# Designing a minibinder for a 4'-phosphopantetheinyl transferase domain-containing protein

The target is a 4'-phosphopantetheinyl transferase domain-containing protein from Eubacteriales.

Target sequence: MLVFIKKNYNKEYRREFVEECFGRYLKFCGENASELPGEAKGKNDKPYFPSRPDVRFSLSHSDNYAILAMGETEIGCDIEKIRDINYKPIANRWFFGGEIEAADSVENYFSVWTKKEAYLKLTADGLSGIRKFDVTGPLEFEGKPVVLTSVDFIPGFKGAIAAEAQEIVFEDVD

Starting binder: GNRFTMTFDVDSLSPEGKAAYEKLAEAMKKVMAAPDDDPRLEEYQEEFYRRAKIFYNVTGIKVTYERR

A model of the two together, with the target as the first chain:
Amino acid sequence: MLVFIKKNYNKEYRREFVEECFGRYLKFCGENASELPGEAKGKNDKPYFPSRPDVRFSLSHSDNYAILAMGETEIGCDIEKIRDINYKPIANRWFFGGEIEAADSVENYFSVWTKKEAYLKLTADGLSGIRKFDVTGPLEFEGKPVVLTSVDFIPGFKGAIAAEAQEIVFEDVD
Amino acid sequence: GNRFTMTFDVDSLSPEGKAAYEKLAEAMKKVMAAPDDDPRLEEYQEEFYRRAKIFYNVTGIKVTYERR
Repeated sequence: MLVFIKKNYNKEYRREFVEECFGRYLKFCGENASELPGEAKGKNDKPYFPSRPDVRFSLSHSDNYAILAMGETEIGCDIEKIRDINYKPIANRWFFGGEIEAADSVENYFSVWTKKEAYLKLTADGLSGIRKFDVTGPLEFEGKPVVLTSVDFIPGFKGAIAAEAQEIVFEDVD
Repeated sequence: GNRFTMTFDVDSLSPEGKAAYEKLAEAMKKVMAAPDDDPRLEEYQEEFYRRAKIFYNVTGIKVTYERR
């Protein structure tokens, strides 16, 4: 899997960003360059490439950063700018099981939140399922274990990647 | 640009592994923020490799880095 990181992201340039990432992904896979495939919407508006079902992706942006994860299997990702918020009422409402205790600071709150969002994006189940699983314990999707990989190296942000066990290459794209 | 390779859940690390990861993540932030002509870039890269080695010794998890 590749995860692309864009600084100074503007959603007006979403197509250009996805196109650049797709070109870099093909090169990483040893494939010849080709045009960006058409997108369609799947379950709960999850975007996919109907002509390239072997190329799965998930896009998230917050403030001036975007991440785009791309690989052969289903992926969910999320990125959030850390904000000084009253997180305890939010965690008590939206979190489940061990997540409430894990959310013991603003930073840990955003760590749990981004993992939950990444998992929901992976499953495409939508927000109605947010309290039906616990990111502090084992998770599965389609009979396979899910690994939640933290993205903690973007200054001022928390993020997560949800996918089956695999190597993840993070690459910035200026 | 920067390229990092890793696979793990931070919350599943031991307390020692979490502490080592916190130091590694700070080193990654510095390398990621540094422009190509930053006079301290080599210092930041050396700190990354040192923290990645400590993290590997504590957890058995390999985190690699390259810059283009």

All structures and binding outcomes here are computed, not measured.

## Step 1: G1N + D9F

Problem: Binder G1 grazes target D172, while D9 forms a salt bridge with target K115 and touches L148. Compared with the template (the best design so far), does G1N + D9F improve binding?

Solution: No, predicted binding declines. No reliable pose emerges, so contacts cannot explain why.

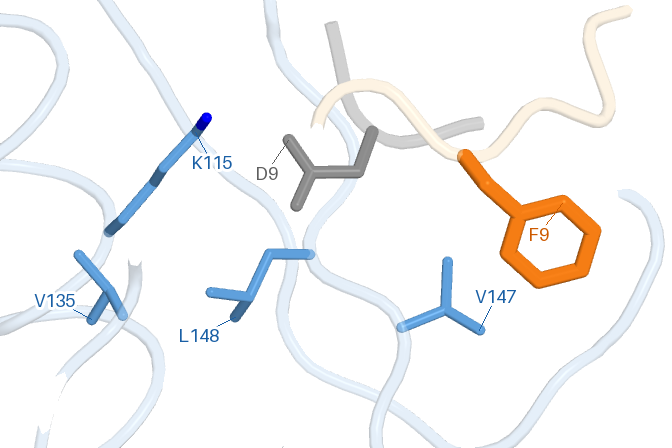
D9F overlaid on the template's pose, with the old side chain gray, the new one orange and target residues, including K115 and L148, blue. These views use one predicted model apiece and draw its polar contacts as dashes; the text follows the consensus of the predictions, so the two can differ.

## Step 2: R3D + F4P + T5K

Problem: On the binder's first strand, R3 pairs with target E171, F4 touches target F153 and hydrogen-bonds to F170 backbone to backbone, and T5 meets target E167. Is R3D + F4P + T5K a weaker or stronger partner?

Solution: Far weaker, the prediction suggests, with no dependable pose. Proline lacks the amide hydrogen used in strand pairing, and aspartate may repel target E171.

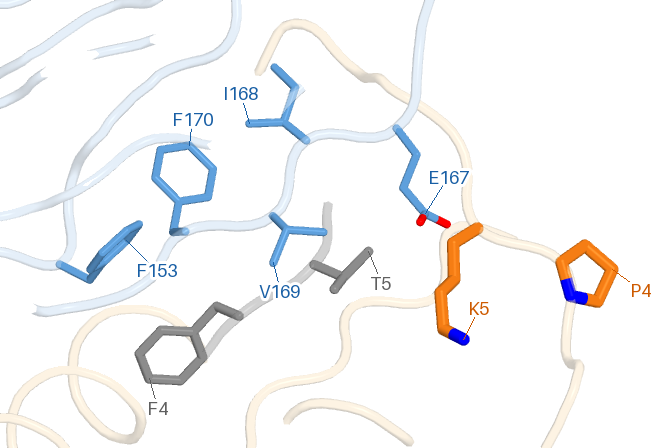
T5K and F4P overlaid on the template's pose, beside target F153, E167 and F170.

## Step 3: D11K + Y21F

Problem: Binder loop residue D11 forms a salt bridge with target K115, and Y21, on the first helix, hydrogen-bonds to target D152. Rate D11K + Y21F as positive, negative or null for affinity.

Solution: Negative, as modelled, and the pose is uncertain. Lysine may repel target K115, while phenylalanine lacks the hydroxyl that suits target D152.

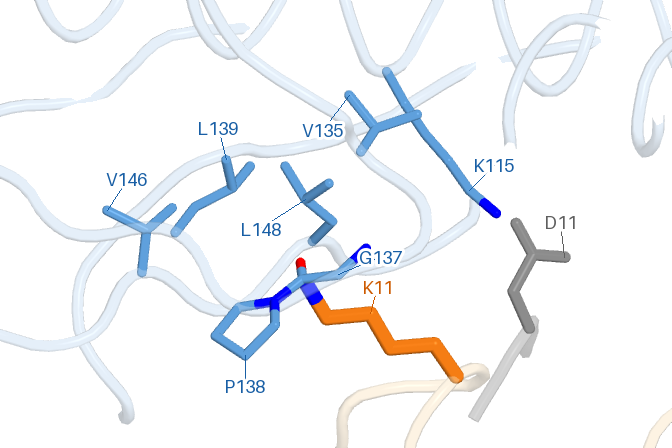
D11K with target K115, V135 and L148.

## Step 4: R3G + F4Y + D9S

Problem: Binder R3 and D9 pair with target E171 and K115 respectively, and F4 rests against target F153. Does R3G + F4Y + D9S improve on the template?

Solution: No, predicted binding falls sharply, leaving no trustworthy pose. Glycine may loosen the strand, and tyrosine's hydroxyl may suit the nonpolar site poorly, but neither edit is isolated.

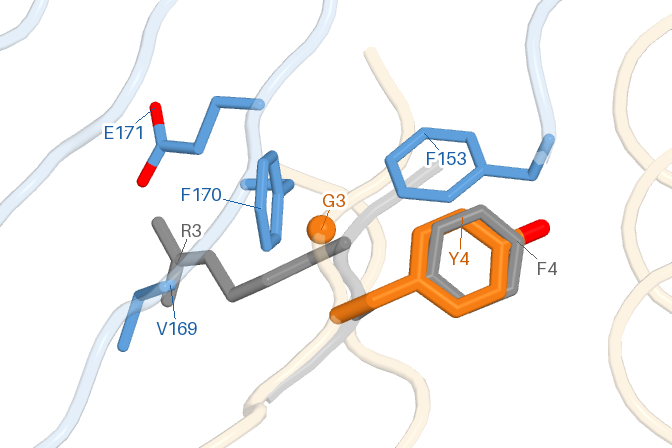
F4Y and R3G with target F153, F170 and E171.

## Step 5: Y21F + M28Y

Problem: On the binder's first helix, Y21 hydrogen-bonds to target D152 and M28 lies against target F153. Is Y21F + M28Y a weaker or stronger partner?

Solution: Much weaker, by prediction, and its placement is unclear. The hydrogen-bonding group at position 21 is gone, and a rigid tyrosine may not fit where flexible methionine does.

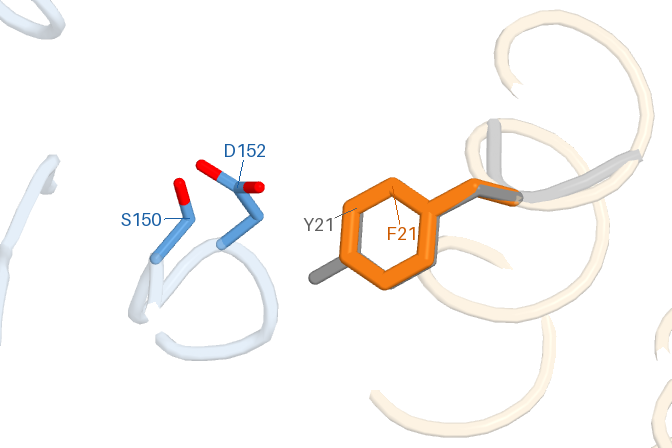
Y21F overlaid on the template's pose, near target S150 and D152.

## Step 6: D11F + Y21M

Problem: Binder D11 and Y21 make polar contacts with target K115 and D152 respectively. Rate D11F + Y21M as positive, negative or null.

Solution: Negative for predicted affinity, without a credible pose. Both replacements are nonpolar and probably poor partners for those charged residues.

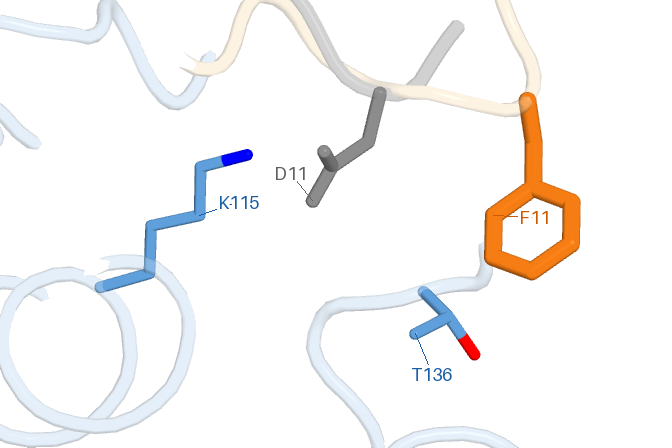
D11F overlaid on the template's pose, near target K115 and T136.

## Step 7: R3M + Y21F

Problem: Binder R3 touches target V169 and pairs with E171, while binder Y21 bonds to target D152. Does R3M + Y21F improve binding?

Solution: No, computed binding declines and the pose is unresolved. Both edits roughly preserve size, which suggests that the charge, the hydroxyl or both matter.

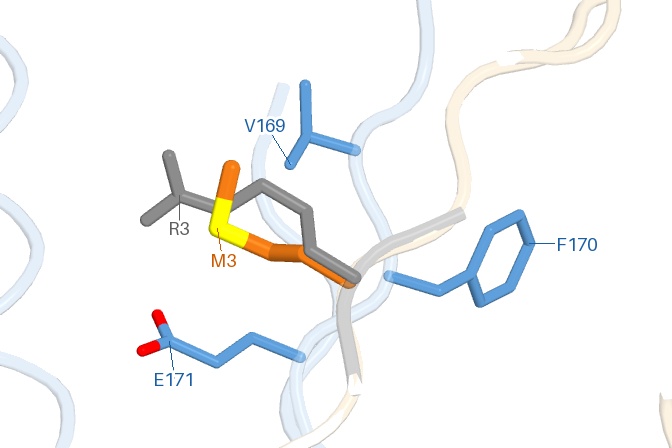
R3M with target V169, F170 and E171.

## Step 8: K18R + A25V

Problem: In the binder's first helix, K18 has no lasting target contact and A25 only brushes target F153. Is K18R + A25V a weaker or stronger partner?

Solution: Stronger, as predicted, and it becomes the template. Binder V25 now rests against target D152, while R18 stays uninvolved. Valine plausibly fills space that alanine leaves empty. The gain comes although binder D9 loses its salt bridge to target K115 and binder R68 nears the like-charged target R24.

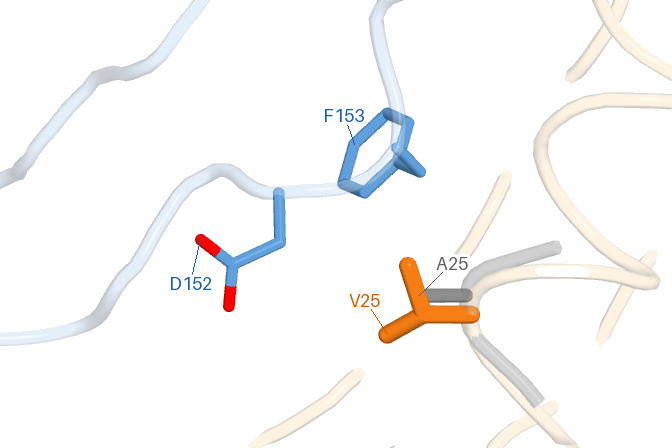
A25V with target D152 and F153.

## Step 9: M6N + F8V

Problem: Binder strand residue M6 touches target F153 and F170 and shares a backbone hydrogen bond with I168. Binder loop residue F8 skims target T149. Rate M6N + F8V as positive, negative or null.

Solution: Negative for expected affinity. Binder N6 keeps the backbone bond and target F170 but loses F153, and binder V8 only grazes target T149 and S150. Polar asparagine may be unwelcome in these hydrophobic surroundings.

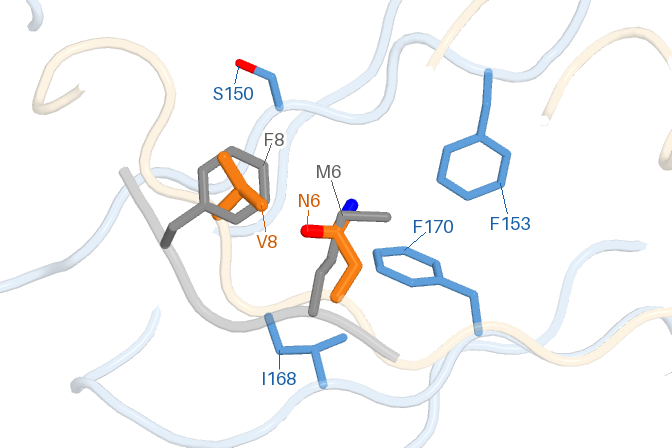
M6N and F8V with target S150, F153, I168 and F170.

## Step 10: T7R + R40K

Problem: Binder strand residue T7 touches target E167, while R40, in the second helix, makes no consistent contact. Does T7R + R40K improve on the template?

Solution: No, predicted binding is on a par, so the template stays. Binder R7 lies along target Q166 and E167 without forming a salt bridge, perhaps why little changes. Binder K40 remains uninvolved.

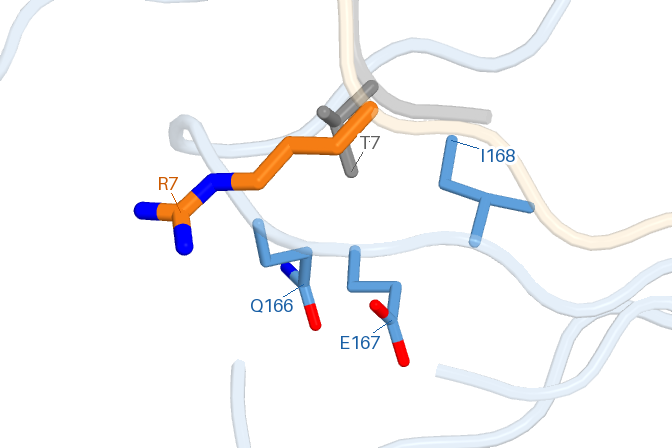
T7R with target Q166, E167 and I168.

## Step 11: R3K + F4L + M6N

Problem: Binder R3 pairs with target E171, while binder F4 and M6 hydrogen-bond to the target's strand and touch its F153. Is R3K + F4L + M6N a weaker or stronger partner?

Solution: Far weaker, as computed, with no reliable pose. Removing an aromatic ring while adding a polar group probably undermines the hydrophobic face, and lysine may replace arginine imperfectly.

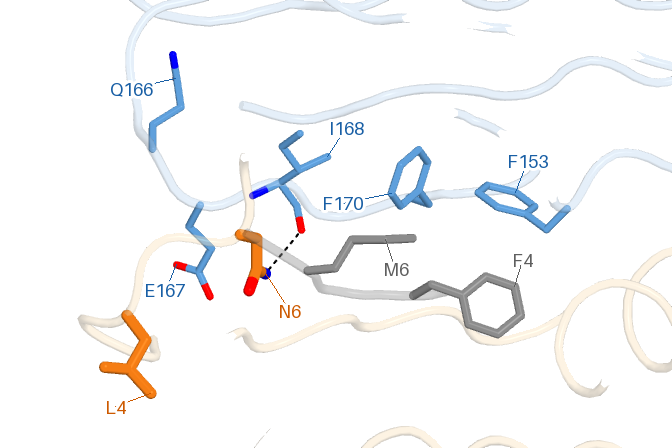
M6N and F4L with target F153, I168 and F170.

## Step 12: K29R + T64S

Problem: Binder helix residue K29 leans on target F153 and P155, while T64, in the second strand, has no stable contact. Rate K29R + T64S as positive, negative or null.

Solution: Null for predicted affinity, and neither edit is kept. Binder R29 retains both contacts and adds a hydrogen bond to the backbone of target D152, which may merely replace a bond to water.

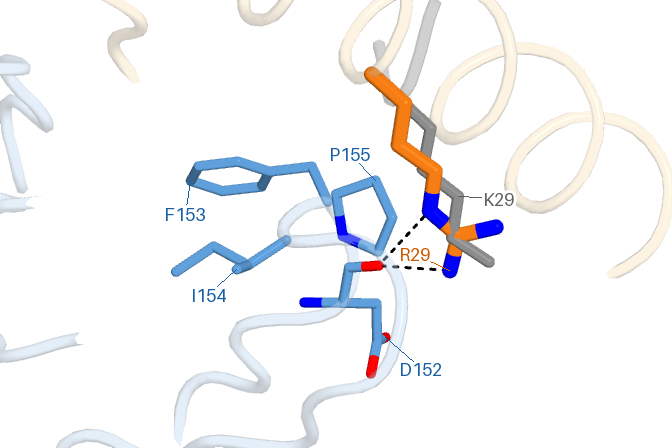
K29R with target D152, F153 and P155.

## Step 13: F8G + D9S + Y44L

Problem: In the binder's loop, F8 brushes target T149 and D9 now only grazes target V147 and L148. Binder Y44, in the second helix, has no lasting contact. Does F8G + D9S + Y44L improve binding?

Solution: Yes, predicted binding improves, and all three edits enter the template. Binder S9 hydrogen-bonds to the backbone of target L148, perhaps helped by glycine's flexibility; binder G8 and L44 make no stable contact. Along the binder's strand, T5 gains target V169, while M6 and T7 ease away from target F153 and E167.

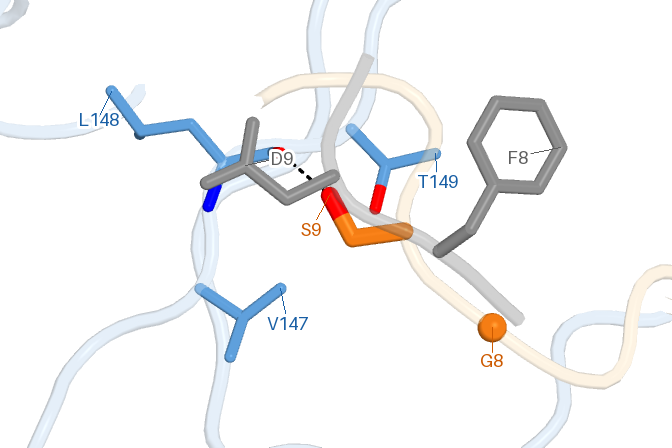
D9S and F8G with target V147, L148 and T149.

## Step 14: M6L + T7R

Problem: Binder M6 touches target F170 and bonds to the backbone of I168, while binder T7 scarcely reaches target E167. Is M6L + T7R a weaker or stronger partner?

Solution: Stronger, the prediction indicates, and both edits carry forward. Binder R7 forms a salt bridge with target E167. Binder L6 keeps only the backbone bond, and S9 loses its bond to target L148. The charge pair, absent in step 10, may explain the gain, but the template and accompanying edit both differ.

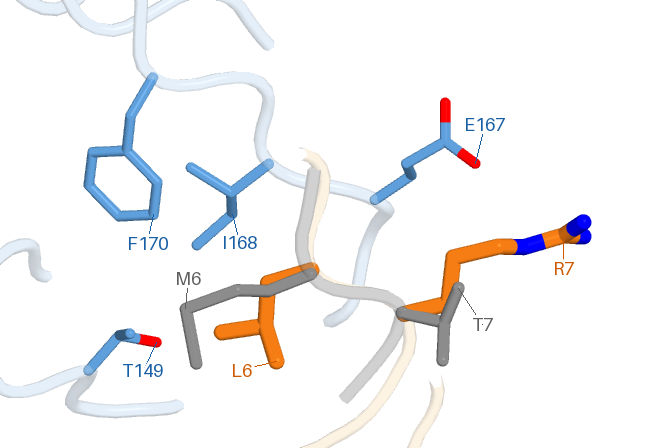
M6L and T7R with target E167, I168 and F170.

## Step 15: V10I + R68L

Problem: Binder loop residue V10 skims target T149 and S150, and R68, ending the binder's second strand, grazes target E171. Rate V10I + R68L as positive, negative or null.

Solution: Positive for modelled affinity, giving a new template. Binder I10 settles against target T149, and L68 against target E171. Closer packing may help, as may removing a positive charge near target R24.

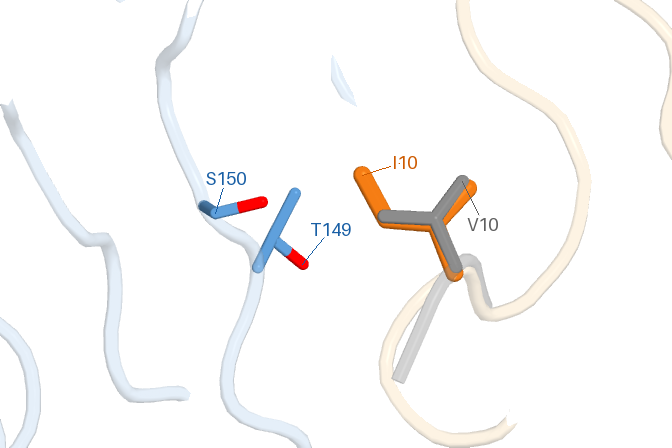
V10I with target T149 and S150.

## Step 16: F4I + K29L

Problem: Binder F4 touches target F153 and F170, with a backbone bond to the latter, and binder K29 meets target F153 and P155. Does F4I + K29L improve on the template?

Solution: No, predicted binding drops steeply. Both replacements keep those contacts, while binder V25 loses target F153 and binder D11 gains target L148. These shifts do not explain so large a drop, though an aromatic ring may fit position 4 better than branched isoleucine.

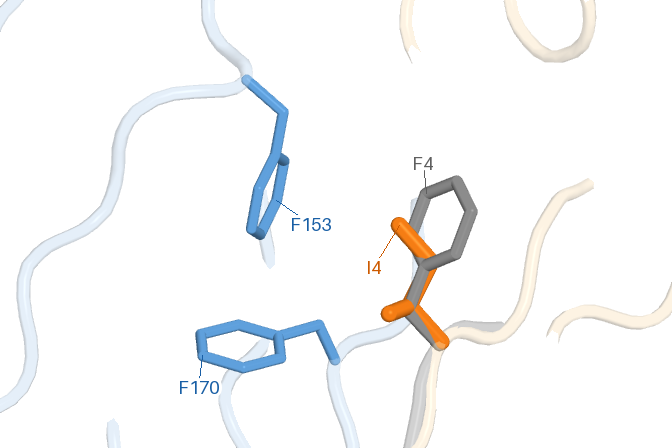
F4I with target F153 and F170.

## What this target wants

The best design comes from step 15 and is predicted to bind far better than the start. It carries M6L + T7R + F8G + D9S + V10I + K18R + A25V + Y44L + R68L.

Final binder: GNRFTLRGSIDSLSPEGRAAYEKLVEAMKKVMAAPDDDPRLEELQEEFYRRAKIFYNVTGIKVTYERL

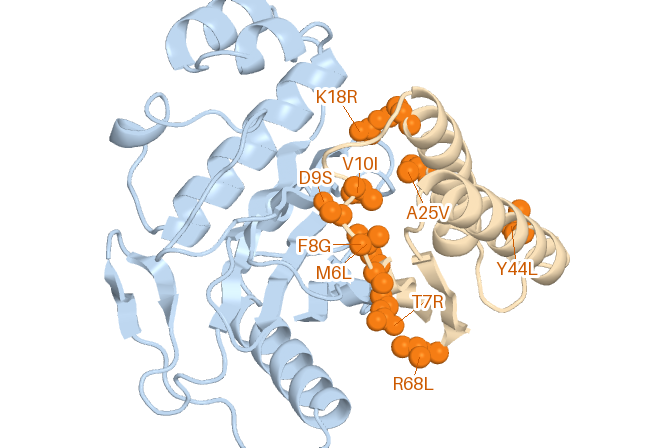
The final complex, with the target pale blue, the binder pale orange and side chains that differ from the start as orange spheres.

The predictions favor a binder strand whose N2, F4 and L6 pair with the backbone of target D172, F170 and I168. On that strand they prefer phenylalanine at 4, a nonpolar residue at 6, and arginines at 3 and 7 facing target E171 and E167.

On the binder's helix, they favor tyrosine at 21 for target D152, with V25, M28, K29 and M32 surrounding target F153. Arginine also appears tolerated at 29. Small residues at binder positions 8 and 9, and branched hydrophobic ones at 10 and 68, accompany predicted gains.

The predictions discourage replacing binder R3, F4, D11 or Y21, or placing asparagine at 6. Every step combines edits, so each preference for a single position remains an inference.